On the bacterial protein Darcynin 1, the surface covered by this binder runs along one face of a helix, around a loop and onto a neighbouring strand. Its middle is mostly nonpolar, built from alanines, valines, leucine and proline, with a tryptophan to one side and arginines toward both ends.

The target sequence: MSDRPRLIAVVTLQVHPAWLALTRAERSARVAALAPVLARYPDVRVRWCDADALGRGYTDFALCEFDDLLRYHSLWEELRDTPLFTTPYMELRDALLGIEDGYRHHESQRREA

The starting design, a 72-residue minibinder: MSEKMLEALRELAKELGLDDPQIFIVPYPGNRYAVAFMEEREREDGSPYLIIKTVTRNDDGSLEVREYEISL

Predicted complex (target, then binder):
Amino acid sequence: MSDRPRLIAVVTLQVHPAWLALTRAERSARVAALAPVLARYPDVRVRWCDADALGRGYTDFALCEFDDLLRYHSLWEELRDTPLFTTPYMELRDALLGIEDGYRHHESQRREA
Amino acid sequence: MSEKMLEALRELAKELGLDDPQIFIVPYPGNRYAVAFMEEREREDGSPYLIIKTVTRNDDGSLEVREYEISL
Repeated sequence: MSDRPRLIAVVTLQVHPAWLALTRAERSARVAALAPVLARYPDVRVRWCDADALGRGYTDFALCEFDDLLRYHSLWEELRDTPLFTTPYMELRDALLGIEDGYRHHESQRREA
Repeated sequence: MSEKMLEALRELAKELGLDDPQIFIVPYPGNRYAVAFMEEREREDGSPYLIIKTVTRNDDGSLEVREYEISL
């Protein structure tokens, strides 16, 4: 049972027009190249979300859950080196980091004092 | 890859709910490896996505499975 608080990142992603011009098979190949990277980081849980109608600026986001910031960082360093990002077909716009239930963790420590 | 290993991986894929996935063997430190399974699927509205399932071994010897869905 881990006592470390879970860290959460919201990574916003922008699809470039070149991505939209690819065939389904070509898109599948670029996404498939992520699989070996994801497999190396099972301790960084990633949920990739399609943003149906966010308007301008970005089209997808990834919710990441982890307890080791350096592992999260290494995952994204490797992901950004894949063809999906280097061409680019997709661009990492921003990453917002937080601590899951940070307020409850803080309150718990105060009660013990 | 031996025919025995491939057959075992296909049996594992069926246990994970996959029909005919692509299979990747992914090496990482300590003479270990992970397996990634990938299969195209369609959402209820017909839009395509790639489901990726990875299998790694925890320190206690149990298997850890992670799932990713990425829109195409």

The binder laid a four-stranded sheet across this surface. A script chose the replacements, and each mutant was built on and compared with the incumbent, the best design up to that point. All structures and outcomes here were computed, and none was checked by experiment.

The first mutant combined I52R and S71V. The binder's Ile52, on strand 3, rested against the target's Ala35, while Ser71, on strand 4, only grazed the target's Asp50. The mutant was predicted to perform far worse than the starting design, and it had no reliable bound structure. A long, charged arginine probably fitted poorly against the nonpolar helix face, although the two replacements were not separated.

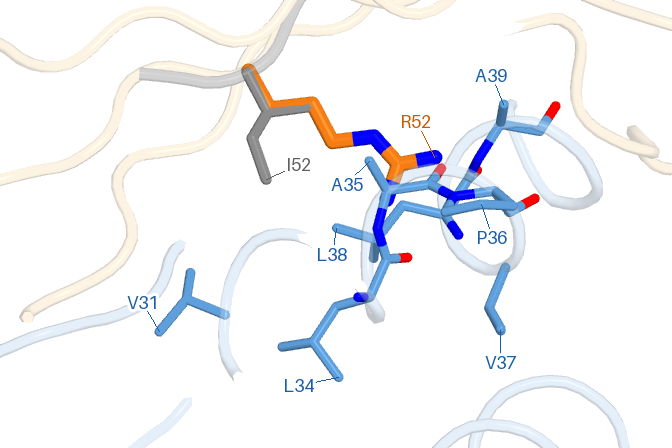
I52R overlaid on the earlier pose near the target's Ala35, with the old side chain gray, the new one orange and target residues blue. Each close-up shows one of several predicted models, with close polar atoms joined by dashes; the description keeps to bonds found in a majority of the models.

Next came V26Y, E42W and Y68M. In the binder, Val26 on strand 1 touched the target's Pro36, Ala39 and Arg40, Glu42 on strand 2 formed a salt bridge with its Arg24, and Tyr68 on strand 4 lay against its Leu38 and Val46. The direction for predicted binding was steeply downward. With no trustworthy pose to inspect, crowding, the lost charge pair and the lost aromatic packing all remained possible causes.

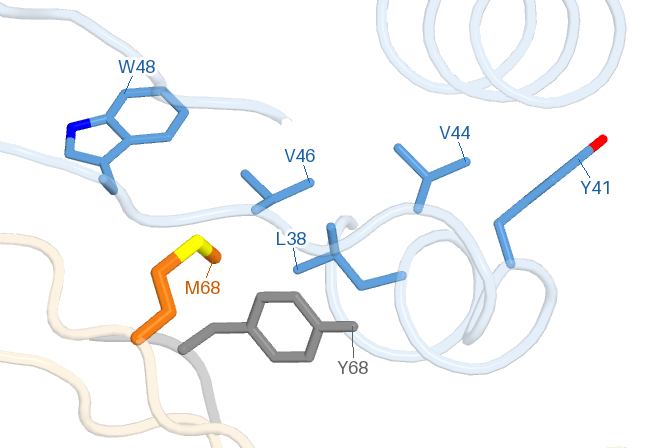
Y68M, with the target's Leu38, Val46 and Trp48 among the residues drawn.

I70S changed a strand 4 isoleucine that nestled against the target's Val31 and Trp48. Swapped into the incumbent, it severely impaired modelled binding and left the binder's placement uncertain. Serine is small and polar, so it likely could not cover that greasy patch as isoleucine had.

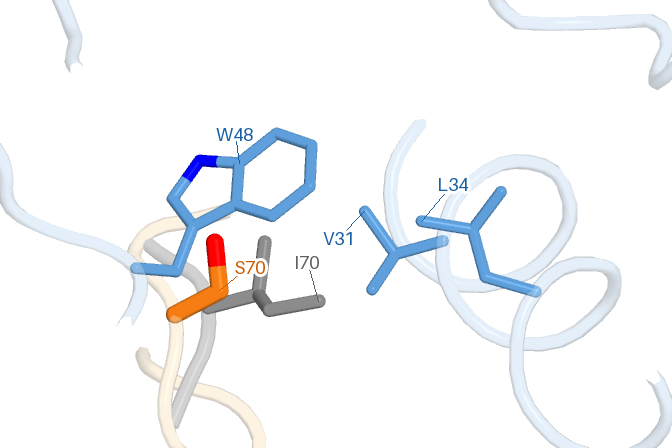
I70S overlaid on the earlier pose, beside the target's Val31, Leu34 and Trp48.

F24Y and R66N arrived together. The binder's Phe24, on strand 1, sat on the target's Pro36. Its Arg66, on strand 4, leaned on the target's Pro42 and hydrogen-bonded to that residue's backbone. The pair pushed predicted binding upward, and this mutant became the incumbent. Tyr24 kept the ring against proline, and Asn66 kept the hydrogen bond without the packing. A shorter side chain may make that bond at a lower cost in flexibility, but neither replacement could be credited alone.

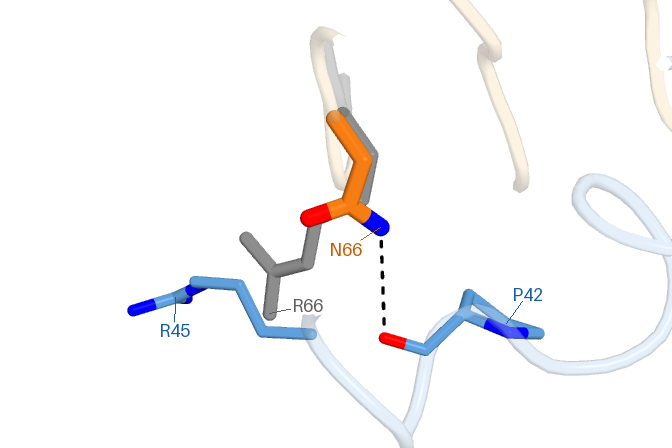
R66N beside the target's Pro42 and Arg45.

I52T returned to the binder isoleucine over the target's Ala35. In the prediction, it performed far worse than the incumbent, and no dependable complex emerged. Threonine branches like isoleucine but is shorter and carries a hydroxyl. Together with the earlier arginine mutant, this suggested that the position needed nonpolar bulk.

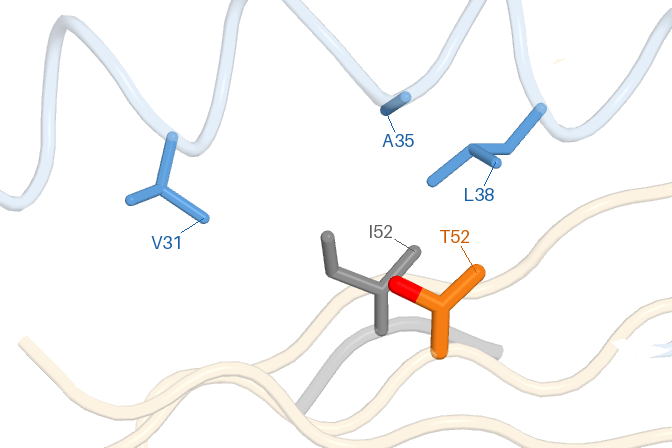
I52T with the target's Val31, Ala35 and Leu38.

E69Q took the charge off a strand 4 glutamate that just brushed the target's Trp48. Computed binding showed no real movement, so the incumbent stayed. Glutamine made the same faint contact, which suggested that this charge mattered little to the interface.

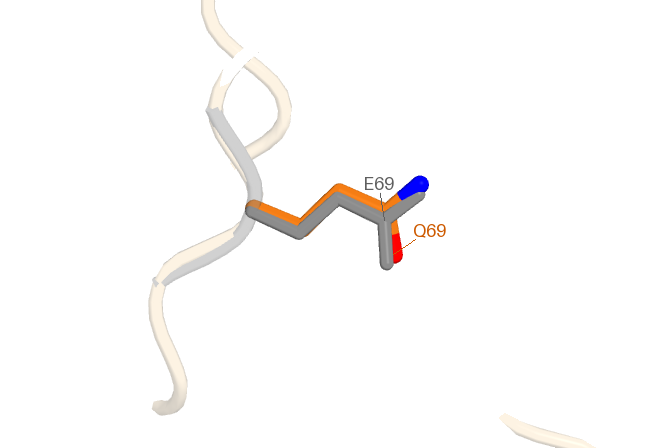
E69Q, with no target residue close enough to be drawn.

A34V enlarged a binder alanine on strand 2 that sat against the target's Ala39. The replacement sharply weakened predicted binding. Valine still touched Ala39, but the binder's Tyr28 lost contact with the target's Arg40, and the binder's Ala36 with the target's Ala35. The extra bulk seemed to act as a wedge between sheet and helix.

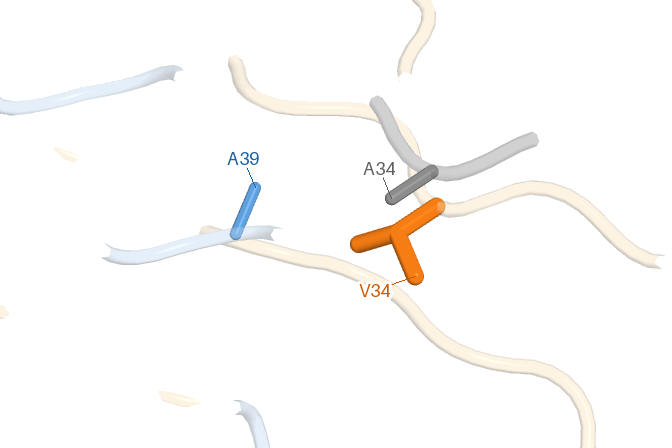
A34V next to the target's Ala39.

A36G removed the methyl group by which the binder's Ala36, also on strand 2, met the target's Ala35. This drove expected binding far downward, and the binder could not be placed with confidence. Glycine may have left a gap in a close fit, and its flexible backbone may also have unsettled the strand.

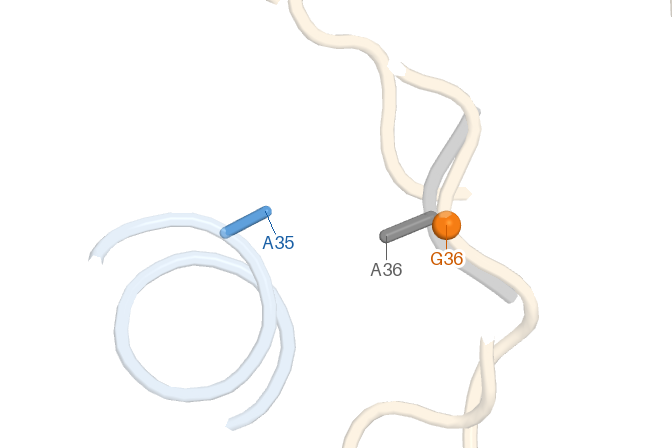
A36G overlaid on the earlier pose, next to the target's Ala35.

Another mutant paired E42S with L72V. The binder's Glu42 held the salt bridge to the target's Arg24. Leu72, at the binder's tail, lay against the target's Arg27, Ser28 and Val31 and made a backbone hydrogen bond to Arg27. The mutant was predicted to bind worse than the incumbent. Ser42 hardly reached Arg24, whereas Val72 kept all of leucine's partners and the binder's Leu50 picked up the target's Ser28. The missing salt bridge was the most visible suspect, though the smaller valine could also have contributed.

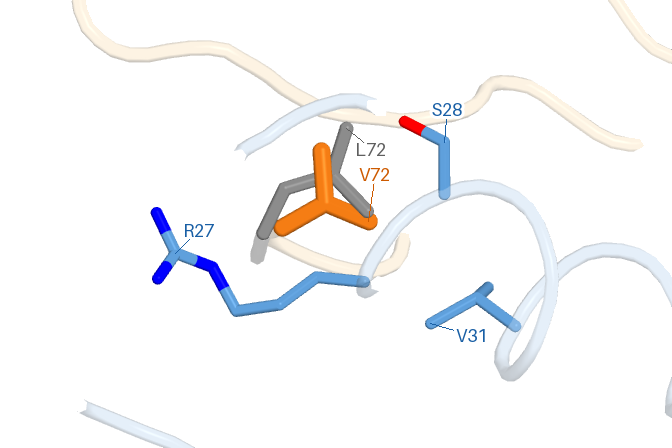
L72V with the target's Arg27, Ser28 and Val31.

V26E, N31G and M38T followed. In the incumbent, Val26 touched the target's Pro36 and Ala39, Asn31 sat in a loop with no lasting target contact, and Met38 on strand 2 covered the target's Ala32 and Ala35. The direction for modelled binding was upward, and all three were carried forward.

Glu26 stayed on Pro36 and traded Ala39 for a salt bridge with the target's Arg40. Thr38 touched only Ala32, and Gly31 remained out of steady contact. Elsewhere, the binder's Glu40 settled against the target's Ser28 and its Thr54 against the target's Leu38, while its Tyr28 slipped off the target's Pro42. The new charge pair was a plausible source of the gain, but it was never tested alone.

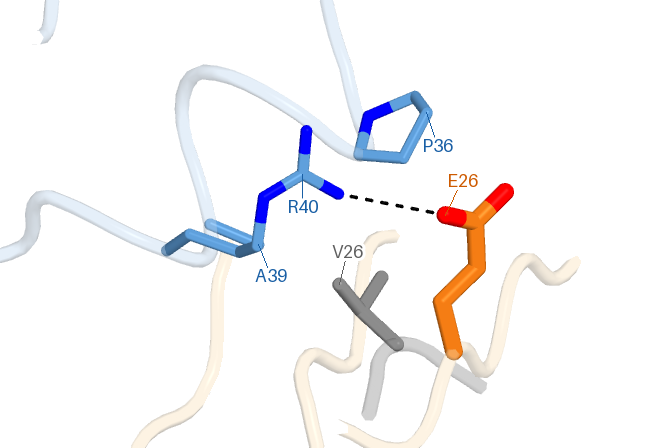
V26E with the target's Pro36, Ala39 and Arg40.

E40D shortened a strand 2 glutamate that formed a salt bridge with the target's Arg24 and both touched and hydrogen-bonded to its Ser28. Placed in the incumbent, it did not appreciably alter predicted binding and was not kept. Aspartate retained only the hydrogen bond. Perhaps the bridge was dispensable because the binder's Glu42 was also there to pair with Arg24.

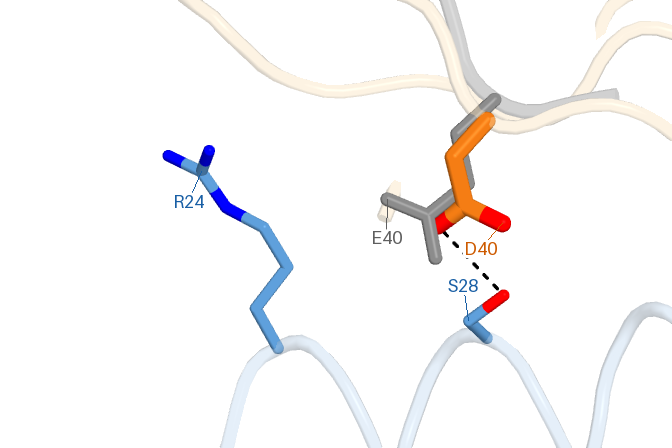
E40D beside the target's Arg24 and Ser28.

E69Q then came up again on the newer incumbent, whose Glu69 still only skimmed the target's Trp48. Basically, it moved computed binding nowhere, and it was left behind. Glutamine's contact was just as slight, again consistent with a peripheral position.

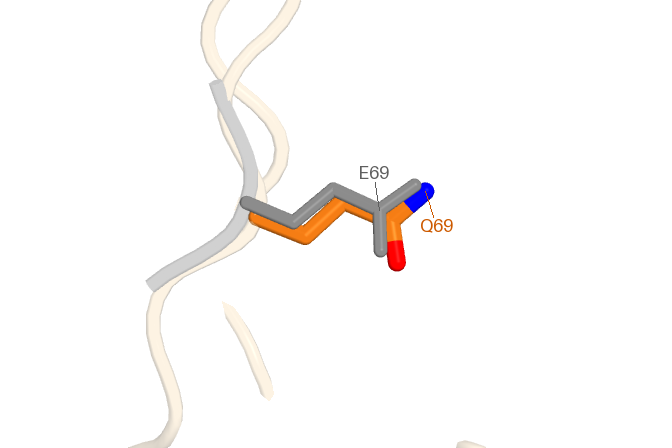
E69Q, shown with no target residue within drawing distance.

V35T, R43I and E64Q altered binder residues with only glancing contacts: Val35 and Arg43, on strand 2, with the target's Ala39 and Asp50 respectively, and Glu64, on strand 4, with its Pro42. The mutant's predicted performance was on par with the incumbent, which stayed. Thr35 still grazed Ala39, Ile43 had no stable contact, and Gln64 gained a hydrogen bond to the backbone of Pro42. That bond was either worth little or offset by the other replacements.

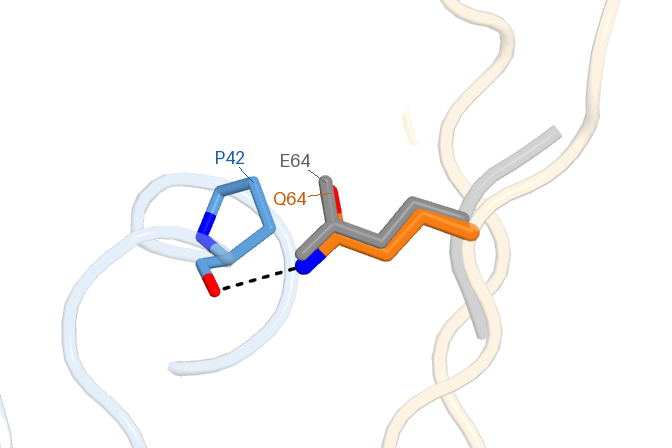
E64Q next to the target's Pro42.

E64N changed only the binder's Glu64, at the fringe of the target's Pro42. Predicted binding went up, making this mutant the incumbent. Asn64 still scarcely met Pro42, so the contacts did not explain the gain. Losing the negative charge was not an obvious answer either, since the mutant carrying glutamine there had not improved.

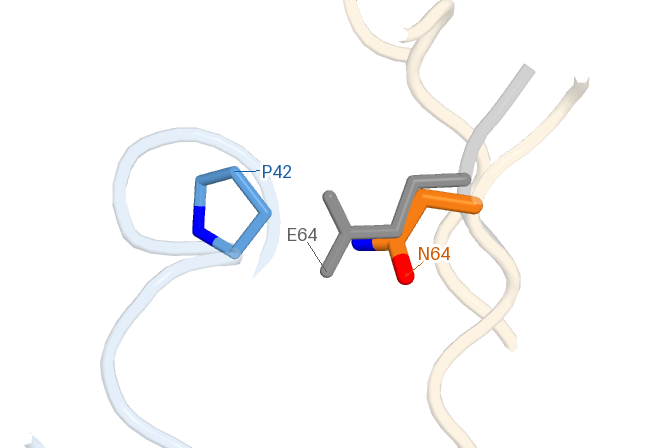
E64N next to the target's Pro42.

L72N put a polar side chain in place of the binder's terminal leucine, which lay against the target's Arg27, Ser28 and Val31. The swap impaired modelled binding. Asparagine preserved the backbone hydrogen bond to Arg27 and the packing with Arg27 and Ser28, but lost Val31, probably because an amide is a poor partner for a nonpolar side chain. Valine had kept that contact, in a mutant that also fared worse but lacked Glu42 as well.

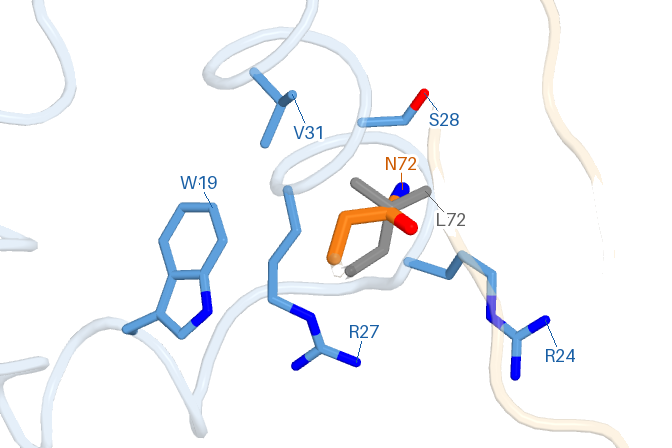
L72N with target residues including Arg27, Ser28 and Val31.

K4E reversed a charge on the binder's first helix, where Lys4 made no persistent contact with the target. It pushed expected binding neither up nor down and was not adopted. Glu4 found no steady partner either, which was the likely reason.

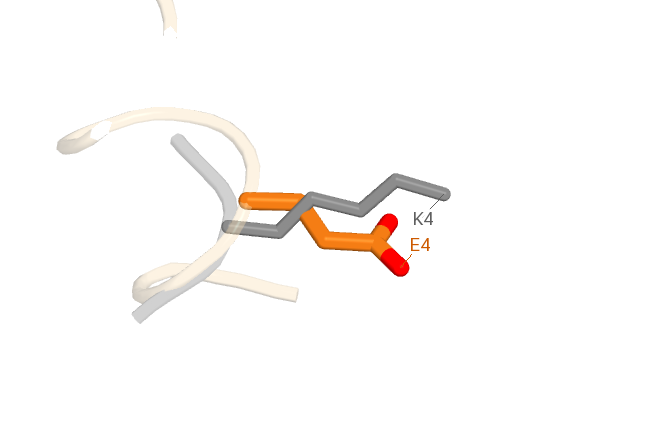
K4E, with no target residue near enough to appear.

The best design overall was the one produced by E64N. It carried F24Y, V26E, N31G, M38T, E64N and R66N, had a confidently modelled interface, and was predicted to bind far better than the starting design.

Its sequence: MSEKMLEALRELAKELGLDDPQIYIEPYPGGRYAVAFTEEREREDGSPYLIIKTVTRNDDGSLNVNEYEISL

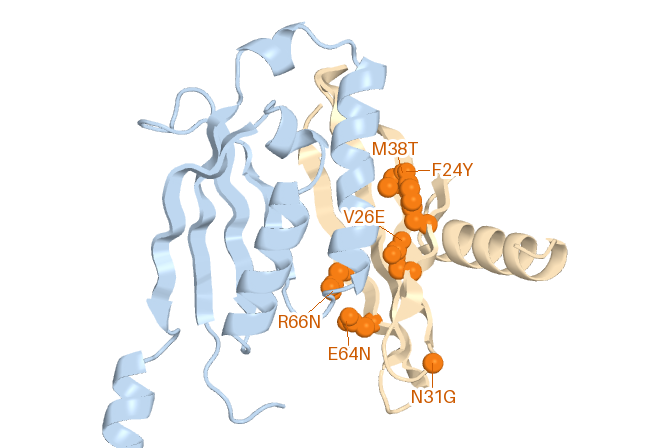
The whole final complex, with the target pale blue, the binder pale orange and the side chains that differ from the start as orange spheres.

For this target, the predictions favored a close, nonpolar fit at the centre. That meant alanines at binder positions 34 and 36, facing the target's Ala39 and Ala35, and isoleucines at 52 and 70, covering its Ala35, Val31 and Trp48. Leucine was the preferred residue at 72. The binder's Leu50 and Tyr68 extended this nonpolar surface, though neither was tested alone.

Around the centre, the favored design met the target's arginines with acids, pairing its Glu26 with Arg40 and its Glu42 with Arg24. It also set an aromatic ring at 24 on the target's Pro36, and made hydrogen bonds from Asn66 to the backbone of the target's Pro42 and from Ser71 to its Asp50. These positions were only varied in combination, so their individual worth remained uncertain. Either acid served at binder position 40, opposite the target's Ser28, and asparagine was favored at 64 for no visible reason, while charge changes at 4 and 69 made little difference.

What the predictions most clearly disfavored was added bulk at binder position 34, glycine at 36, and smaller polar side chains at 52, 70 or 72.